# Fitting a nanobody to a PadR-family regulator

The target is a DNA-binding transcriptional regulator of the PadR family from Halobacteria, or possibly one domain of it.

Target sequence: MTKFLQSGRRRDLCVLLADAGELSGQQLKTRLEAHYDEHLDPKSFYGTLDALVDSGFLDVRTEGLADRYSLTDGGRRRLDEHVAWVHEHVDAE

Starting nanobody: QLQLVESGGGLVQAGGSMRLSCAASRNSDIDVMGWHRQAPGKQRELVAKIRFTKTYYADSVKGRFTISRDNTKNTVYLQMNSLKVEDTAVYYCAAELVSGDPEYWGQGTQVTVSS

Co-folded model of the target and the binder:
């Protein structure tokens, strides 16, 4: 497992939450697996979510046994900056 | 079919300690385990839960209760210290599979804290 893949996974999780608003960990895992067409190890996956919460990019809300995730304002800003950078360097608009 | 069996409840004096155990019939597909409690006339509330190494505690029990999980025994524990009369409730073990459906529940164990 490389840092590049882990970094890509972090960005893609933020994209999914920007689109949906709030998702459970299971919903995030299912959508990310569909995006990659690949099974994701649960320990690694939830470790990535925990890192994003600890770094201030995601909020987590407890709902019974489930945890539900959403972007923080900081997470939204960082994602928007990345998207702008992508458009600057890849999109010829 | 997952089965959950609680043990360790009973009567304890305020200020005392008690350890609850919950044994699961299998472990390989369990994502989250935790404890809820229900006092008479109250709604069931989450007390603590654990996924791998990440724990959550209700504010009313933080610093007094500790959840832990032994995956080699398919067992989750709730160590309850500095018990108060308001901790009196039926305590239920619960588990959620990696599939997220369904949630499984034990039959509950009574904890009674006397002053």
């Amino acid at each position: 497992m490389t840092k590049f893949l882990q970094s890509g996974r972090r960005r893609d999780l933020c994209v999914l939450l920007a689109d949906a608003g709030e998702l459970s960990g299971q919903q995030l895992k299912t959508r990310l697996e569909a995006h990659y067409d690949e099974h994701l190890d649960p320990k690694s996956f939830y470790g990535t979510l925990d890192a994003l919460v600890d770094s201030g990019f995601l909020d987590v809300r407890t709902e019974g046994l489930a945890d539900r995730y959403s972007l923080t304002d900081g997470g939204r800003r960082r994602l928007d900056e990345h998207v702008a950078w992508v458009h600057e360097h890849v999109d010829a608009e | 079919q997952l089965q959950l069996v609680e043990s360790g409840g009973g009567l304890v004096q305020a200020g005392g300690s008690m350890r609850l155990s919950c044994a699961a019939s299998r472990n390989s597909d369990i994502d989250v385990m935790g404890w809820h409690r229900q006092a008479p006339g109250k709604q069931r509330e989450l007390v603590a839960k654990i996924r791998f190494t990440k724990t959550y505690y209700a504010d009313s029990v933080k610093g007094r209760f500790t959840i832990s999980r032994d995956n080699t025994k398919n067992t989750v524990y709730l160590q309850m210290n500095s018990l108060k009369v308001e901790d009196t409730a039926v305590y239920y073990c619960a588990a959620e599979l990696v599939s997220g459906d369904p949630e499984y529940w034990g039959q509950g164990t009574q904890v009674t804290v006397s002053s």

Numbering runs sequentially along each chain, without an antibody scheme. The target's site combines helical residues, including Gln26, Lys43, Tyr46 and Asp50, with a loop at Gly64 and Leu65, flanked by strands carrying Thr62, Ala66 and Asp67. The nanobody meets it with its binding loops, CDR1, CDR2 and CDR3, and its framework residue His36.

None of these nanobodies has been made or assayed, so all structures and outcomes are computed. Each mutant is built from and compared with the current lead, the best design so far.

## CDR2, CDR3 and their surroundings

Do F52R and L97K together leave binding intact?

Prediction: No, they severely impair it. In the starting binder, Phe52 rests against target Lys43, and the Leu97 backbone hydrogen-bonds to target Gln26. The mutant cannot be placed reliably on the target. Losing the aromatic ring may matter, but the two mutations' effects cannot be separated.

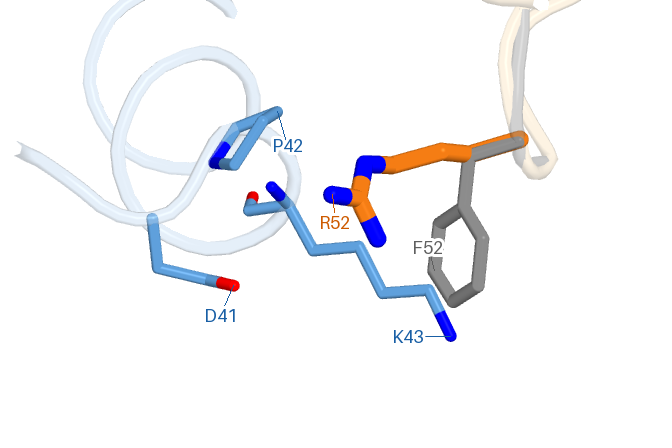
F52R overlaid on the earlier design's pose, with the old side chain gray, the new one orange, and target Asp41, Pro42 and Lys43 blue. Each close-up shows one of several predicted models, with close polar atoms joined by dashes; some don't hold up in repeat predictions, and the text doesn't count them.

Which way does binding move with Y56Q and E103W?

Prediction: Steeply downward. Binder Tyr56 originally lies against target Thr62, and binder Glu103 against target Leu65. No trustworthy arrangement emerges for the mutant, so lost tyrosine packing and crowding by the bulky tryptophan are only possible explanations.

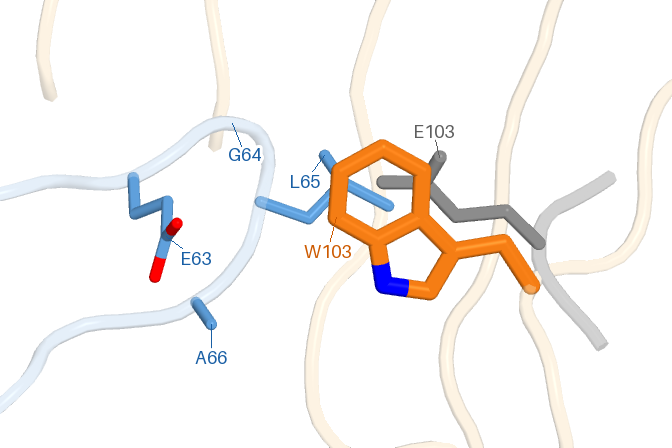
E103W beside target Glu63, Gly64, Leu65 and Ala66.

Would S99T tighten or loosen the grip on the target?

Prediction: Neither, likely. This CDR3 position makes no lasting target contact as serine or threonine, which may be why an extra methyl group matters little. Nearby, binder Glu96 gains a hydrogen bond to target Gln26 as the Leu97 backbone loses one.

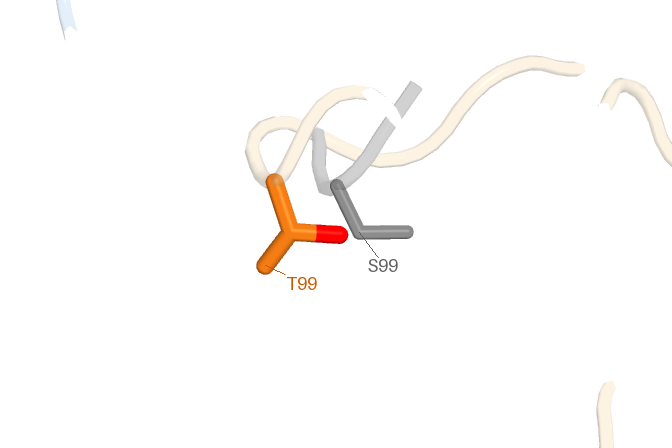
S99T, with no target residue near enough to draw.

Does binding survive G34A with G100R?

Prediction: Yes, essentially untouched. Binder position 34 in CDR1 only grazes target Leu65 either way. In CDR3, Arg100 trades glycine's faint contact with target Gln26 for a hydrogen bond to target Thr30. Binder Lys54 gains a salt bridge to target Asp54 and binder Lys49 meets target Thr62, but binder His36 leaves Leu65. The new contacts bring no net benefit.

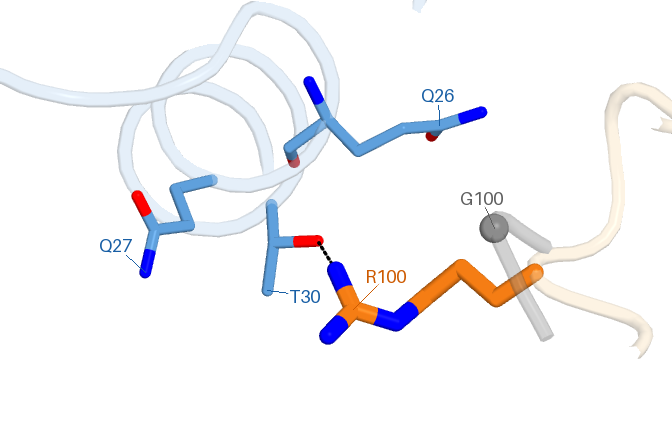
G100R near target Gln26, Gln27 and Thr30.

In which direction do F52E and G100S shift binding?

Prediction: Downward, as binding deteriorates. The binder gives up Phe52, which lies against target Lys43, and Gly100, which skims target Gln26, and its placement becomes uncertain. Glutamate might seem a natural partner for lysine, yet mutants with either charge at position 52 fare poorly. That suggests the ring is useful, though neither tests it alone.

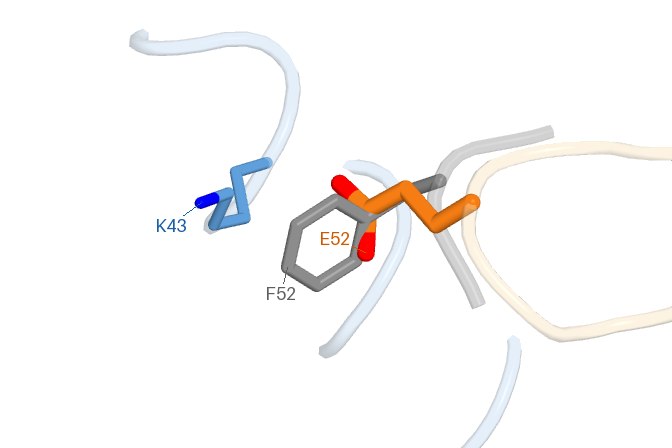
F52E next to target Lys43.

## Around target Leu65 and Gln26

Would E96L with E103P strengthen or weaken the hold?

Prediction: Strengthen it. Both CDR3 glutamates originally touch target Leu65. Binder Leu96 now nestles against target Gln26, Leu65 and Ala66, while Pro103 hardly reaches Leu65 and the Leu97 backbone loses its hydrogen bond to Gln26. Leucine plausibly suits this largely nonpolar patch better than a carboxylate, which is costly to shield from water, though this pair alone cannot assign credit. Both mutations carry forward in the new lead.

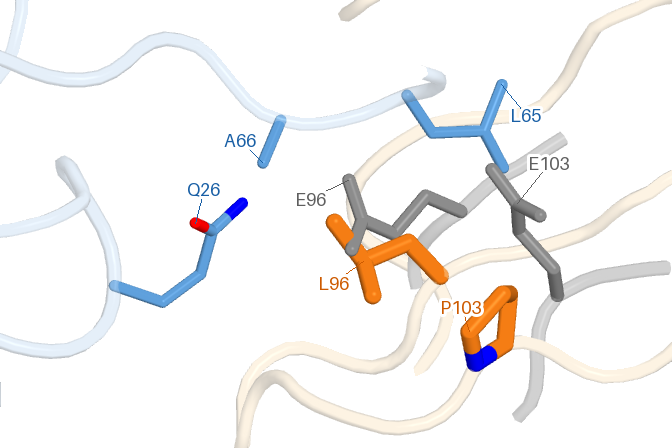
E96L and E103P with target Gln26, Leu65 and Ala66.

Does K49G preserve binding?

Prediction: No, it greatly weakens it. Binder Lys49 in CDR2 hydrogen-bonds to the backbone of target Gly64, Leu65 and Ala66, lies along Leu65, and forms a salt bridge with target Asp67. Glycine has no side chain to do any of this, and the mutant finds no dependable docking position. The lysine appears to anchor the target's loop.

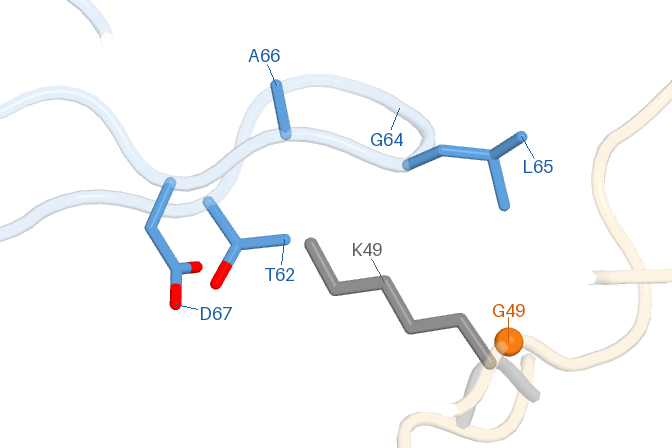
K49G among target Thr62, Gly64, Leu65, Ala66 and Asp67.

For the V98D and G100S mutant, does binding go up or down?

Prediction: No directional change. Both original CDR3 residues only brush target Gln26. Binder Asp98 now contacts target Lys29 and forms a salt bridge with it, while Ser100 lightly touches target Gln26, Gln27 and Thr30. The ion pair may only repay the cost of displacing water. Neither mutation is kept.

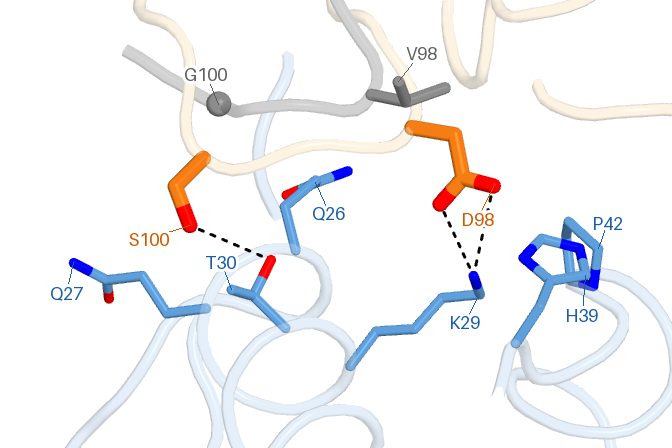
V98D and G100S near target Gln26, Gln27, Lys29, Thr30, His39 and Pro42.

Would L96V make the grip tighter or looser?

Prediction: Looser. Binder Val96 still meets target Gln26 and Leu65 but loses leucine's contact with target Ala66. Both side chains are hydrophobic, so the likely lesson is reach: the shorter valine fills this space less well.

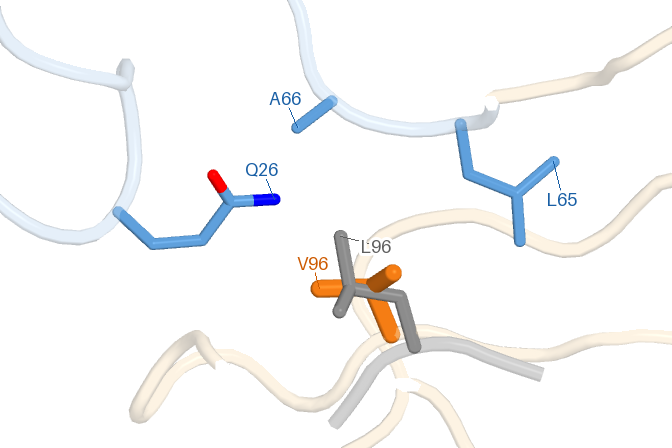
L96V beside target Gln26, Leu65 and Ala66.

Do K49Q and Y56W leave binding intact?

Prediction: No, they damage it badly. Binder Trp56 leans on target Thr62 as tyrosine does. Binder Gln49 still touches target Leu65 but loses the hydrogen bonds to the loop backbone and the salt bridge to target Asp67. Together with K49G, this suggests that lysine's charged tip matters, although the tryptophan may share the blame.

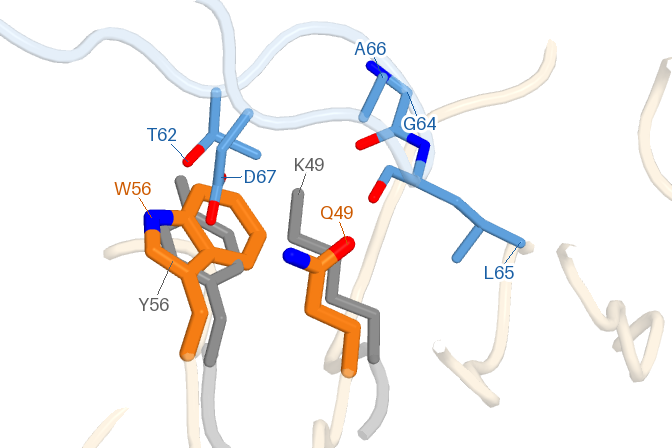
K49Q and Y56W with target Thr62, Gly64, Leu65, Ala66 and Asp67.

## Along CDR3

Which way does P103E move binding?

Prediction: Neither way. The restored binder Glu103 sits against target Leu65 and hydrogen-bonds to its backbone, where proline makes only glancing contact. This mutant differs from the start by E96L alone yet matches the current lead, so Leu96 appears to account for the earlier gain. The lead keeps Pro103.

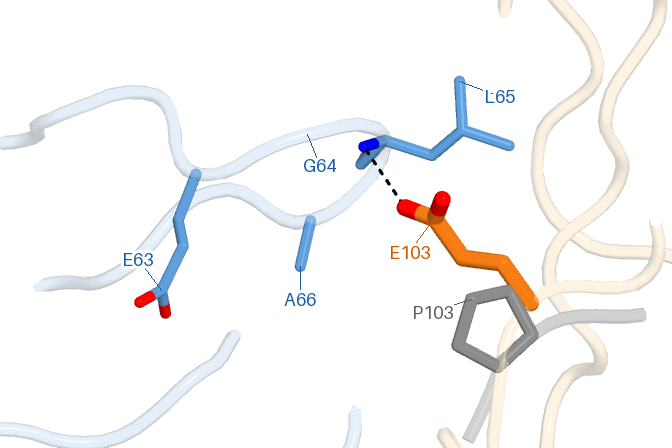
P103E alongside target Glu63, Gly64, Leu65 and Ala66.

Would L97N tighten or loosen the hold?

Prediction: Probably neither. Binder residue 97 scarcely touches target Gln26, whether as leucine or asparagine. A side chain so little involved can apparently turn polar without penalty.

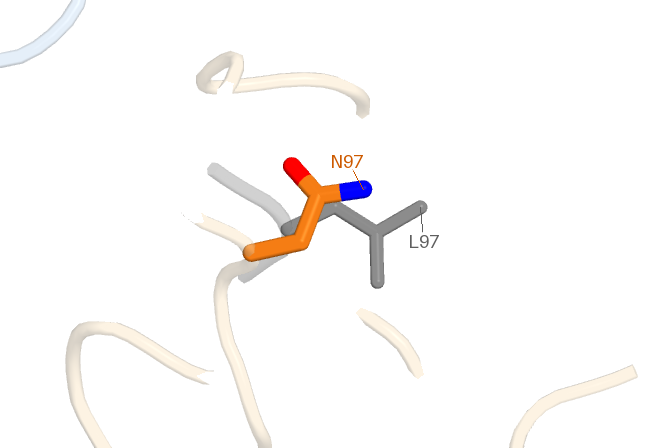
L97N, with no target residue within drawing range.

Does binding withstand V98D combined with P103E?

Prediction: Yes, virtually unchanged. Binder Glu103 again replaces proline's light touch on target Leu65 with closer packing and a backbone hydrogen bond. Binder Asp98, like valine, merely skims target Gln26. Its salt bridge to target Lys29 does not recur, suggesting a fragile pairing.

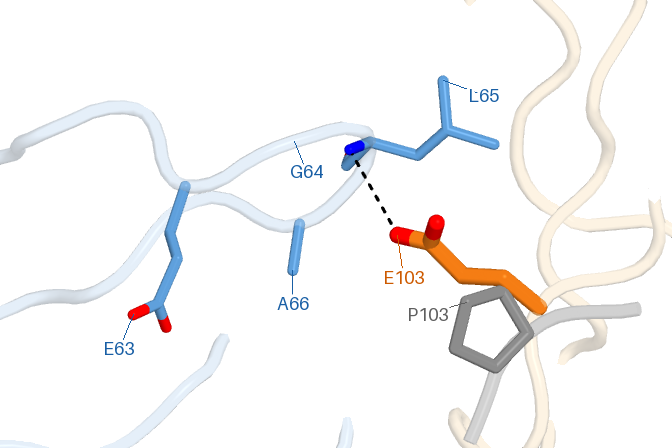
P103E in the double mutant, near target Glu63, Gly64, Leu65 and Ala66.

Does L97Y send binding upward or downward?

Prediction: There is no clear shift. Binder Tyr97 has the same marginal contact with target Gln26 as leucine. With aliphatic, polar and aromatic residues performing alike, this side chain seems to contribute little. The current lead still carries just E96L and E103P.

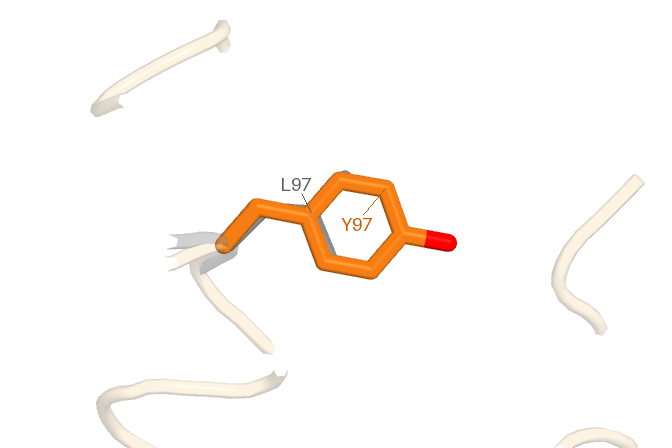
L97Y, with no target residue close enough to show.

## CDR1 and its neighbors

Would G34S with S99R firm up or slacken the grip?

Prediction: Slacken it. Binder Ser34 grazes target Leu65 as glycine does, while Arg99 loses serine's slight contact with target Gln26. Binder Val32 and His36 both lose their packing against Leu65, although Pro103 gains some. Serine 34 may disturb the fit around that leucine, but an effect of the arginine cannot be excluded.

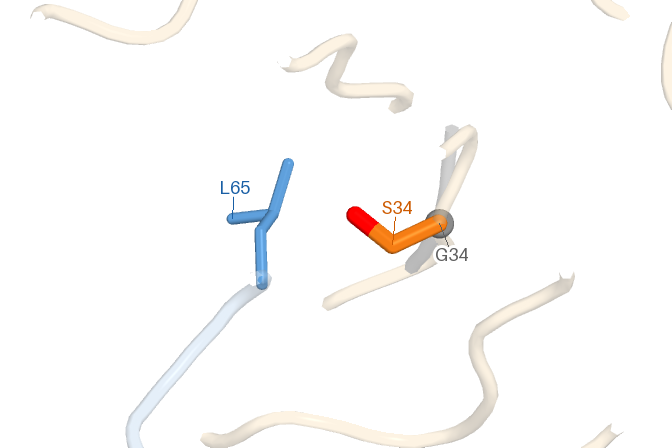
G34S next to target Leu65.

Does D31L leave binding intact?

Prediction: Yes, and it improves it. In the current lead, binder Asp31 hydrogen-bonds to target Gln26 and Tyr46. Leucine gives up those bonds and settles against Tyr46, whose ring plausibly favors a nonpolar neighbor. Binder Arg51 also gains a salt bridge to target Asp50, the Leu97 backbone regains its bond to Gln26, and binder Val98 meets target Pro42. D31L joins the lead.

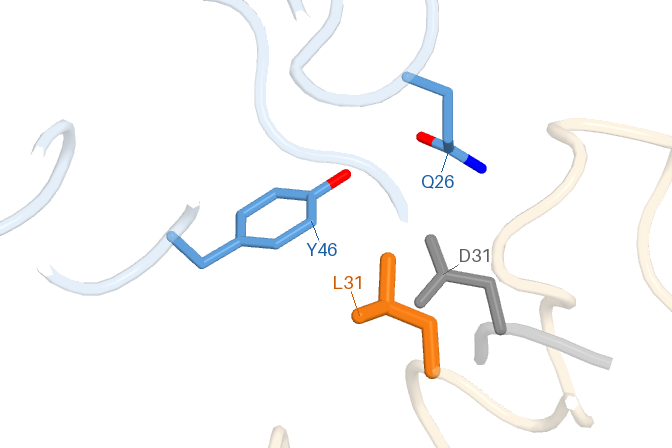
D31L with target Gln26 and Tyr46.

What direction does binding take with G34V and R51N?

Prediction: Sharply downward. Binder Arg51 lies against target Tyr46 and pairs with target Asp50, whereas the short, neutral Asn51 hardly reaches Asp50. Binder Val34 presses on target Leu65, but Val32 loses that contact and Lys49 loses its bonds to the target's Gly64 and Leu65 backbone. New CDR2 contacts with target Thr62 and Asp50 do not compensate. Arginine's loss, crowding at position 34, or both could be responsible.

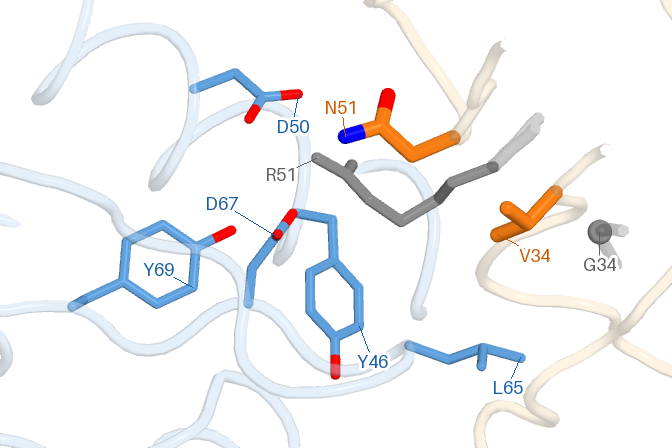
R51N and G34V among target Tyr46, Asp50, Leu65, Asp67 and Tyr69.

## The whole interface

The best design overall carries D31L, E96L and E103P, and is predicted to bind far better than the start, with a confidently modelled interface.

Final nanobody: QLQLVESGGGLVQAGGSMRLSCAASRNSDILVMGWHRQAPGKQRELVAKIRFTKTYYADSVKGRFTISRDNTKNTVYLQMNSLKVEDTAVYYCAALLVSGDPPYWGQGTQVTVSS

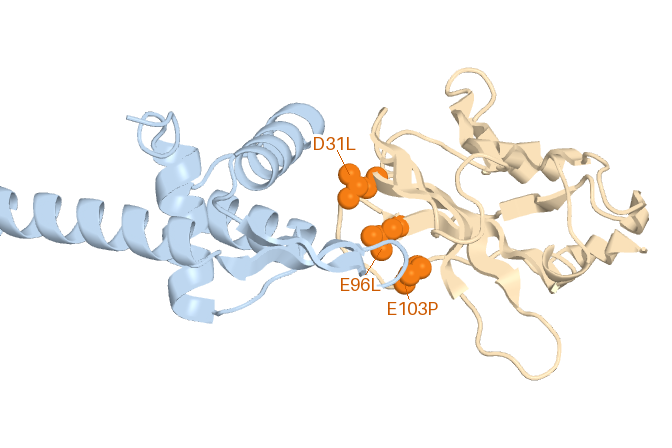
The final complex, with the target pale blue, the binder pale orange, and side chains that differ from the start as orange spheres.

At the target's loop, the predictions favor a binder that surrounds Leu65 with Val32, His36, Ala94 and Leu96, while Lys49 bonds to the loop backbone and pairs with target Asp67. Binder position 96 does best with a hydrophobic side chain long enough to reach target Ala66. Alongside, binder Tyr56 covers target Thr62.

On the helical side, they favor nonpolar Leu31, aromatic Phe52 and long, positive Arg51 from the binder gathered around target Tyr46, with binder Arg51 and Lys54 pairing with target Asp50. The evidence for binder positions 51, 52 and 56 comes only from double mutants.

The predictions argue against replacing binder Lys49 or shortening Leu96 and, less firmly, against putting a charge at 52, removing Arg51 or going larger than alanine at 34. Extra polar contacts from binder positions 98, 100 and 103 bring no expected gain. What the predictions reward is nonpolar packing around target Leu65 and Tyr46, with the binder's charged anchors left in place.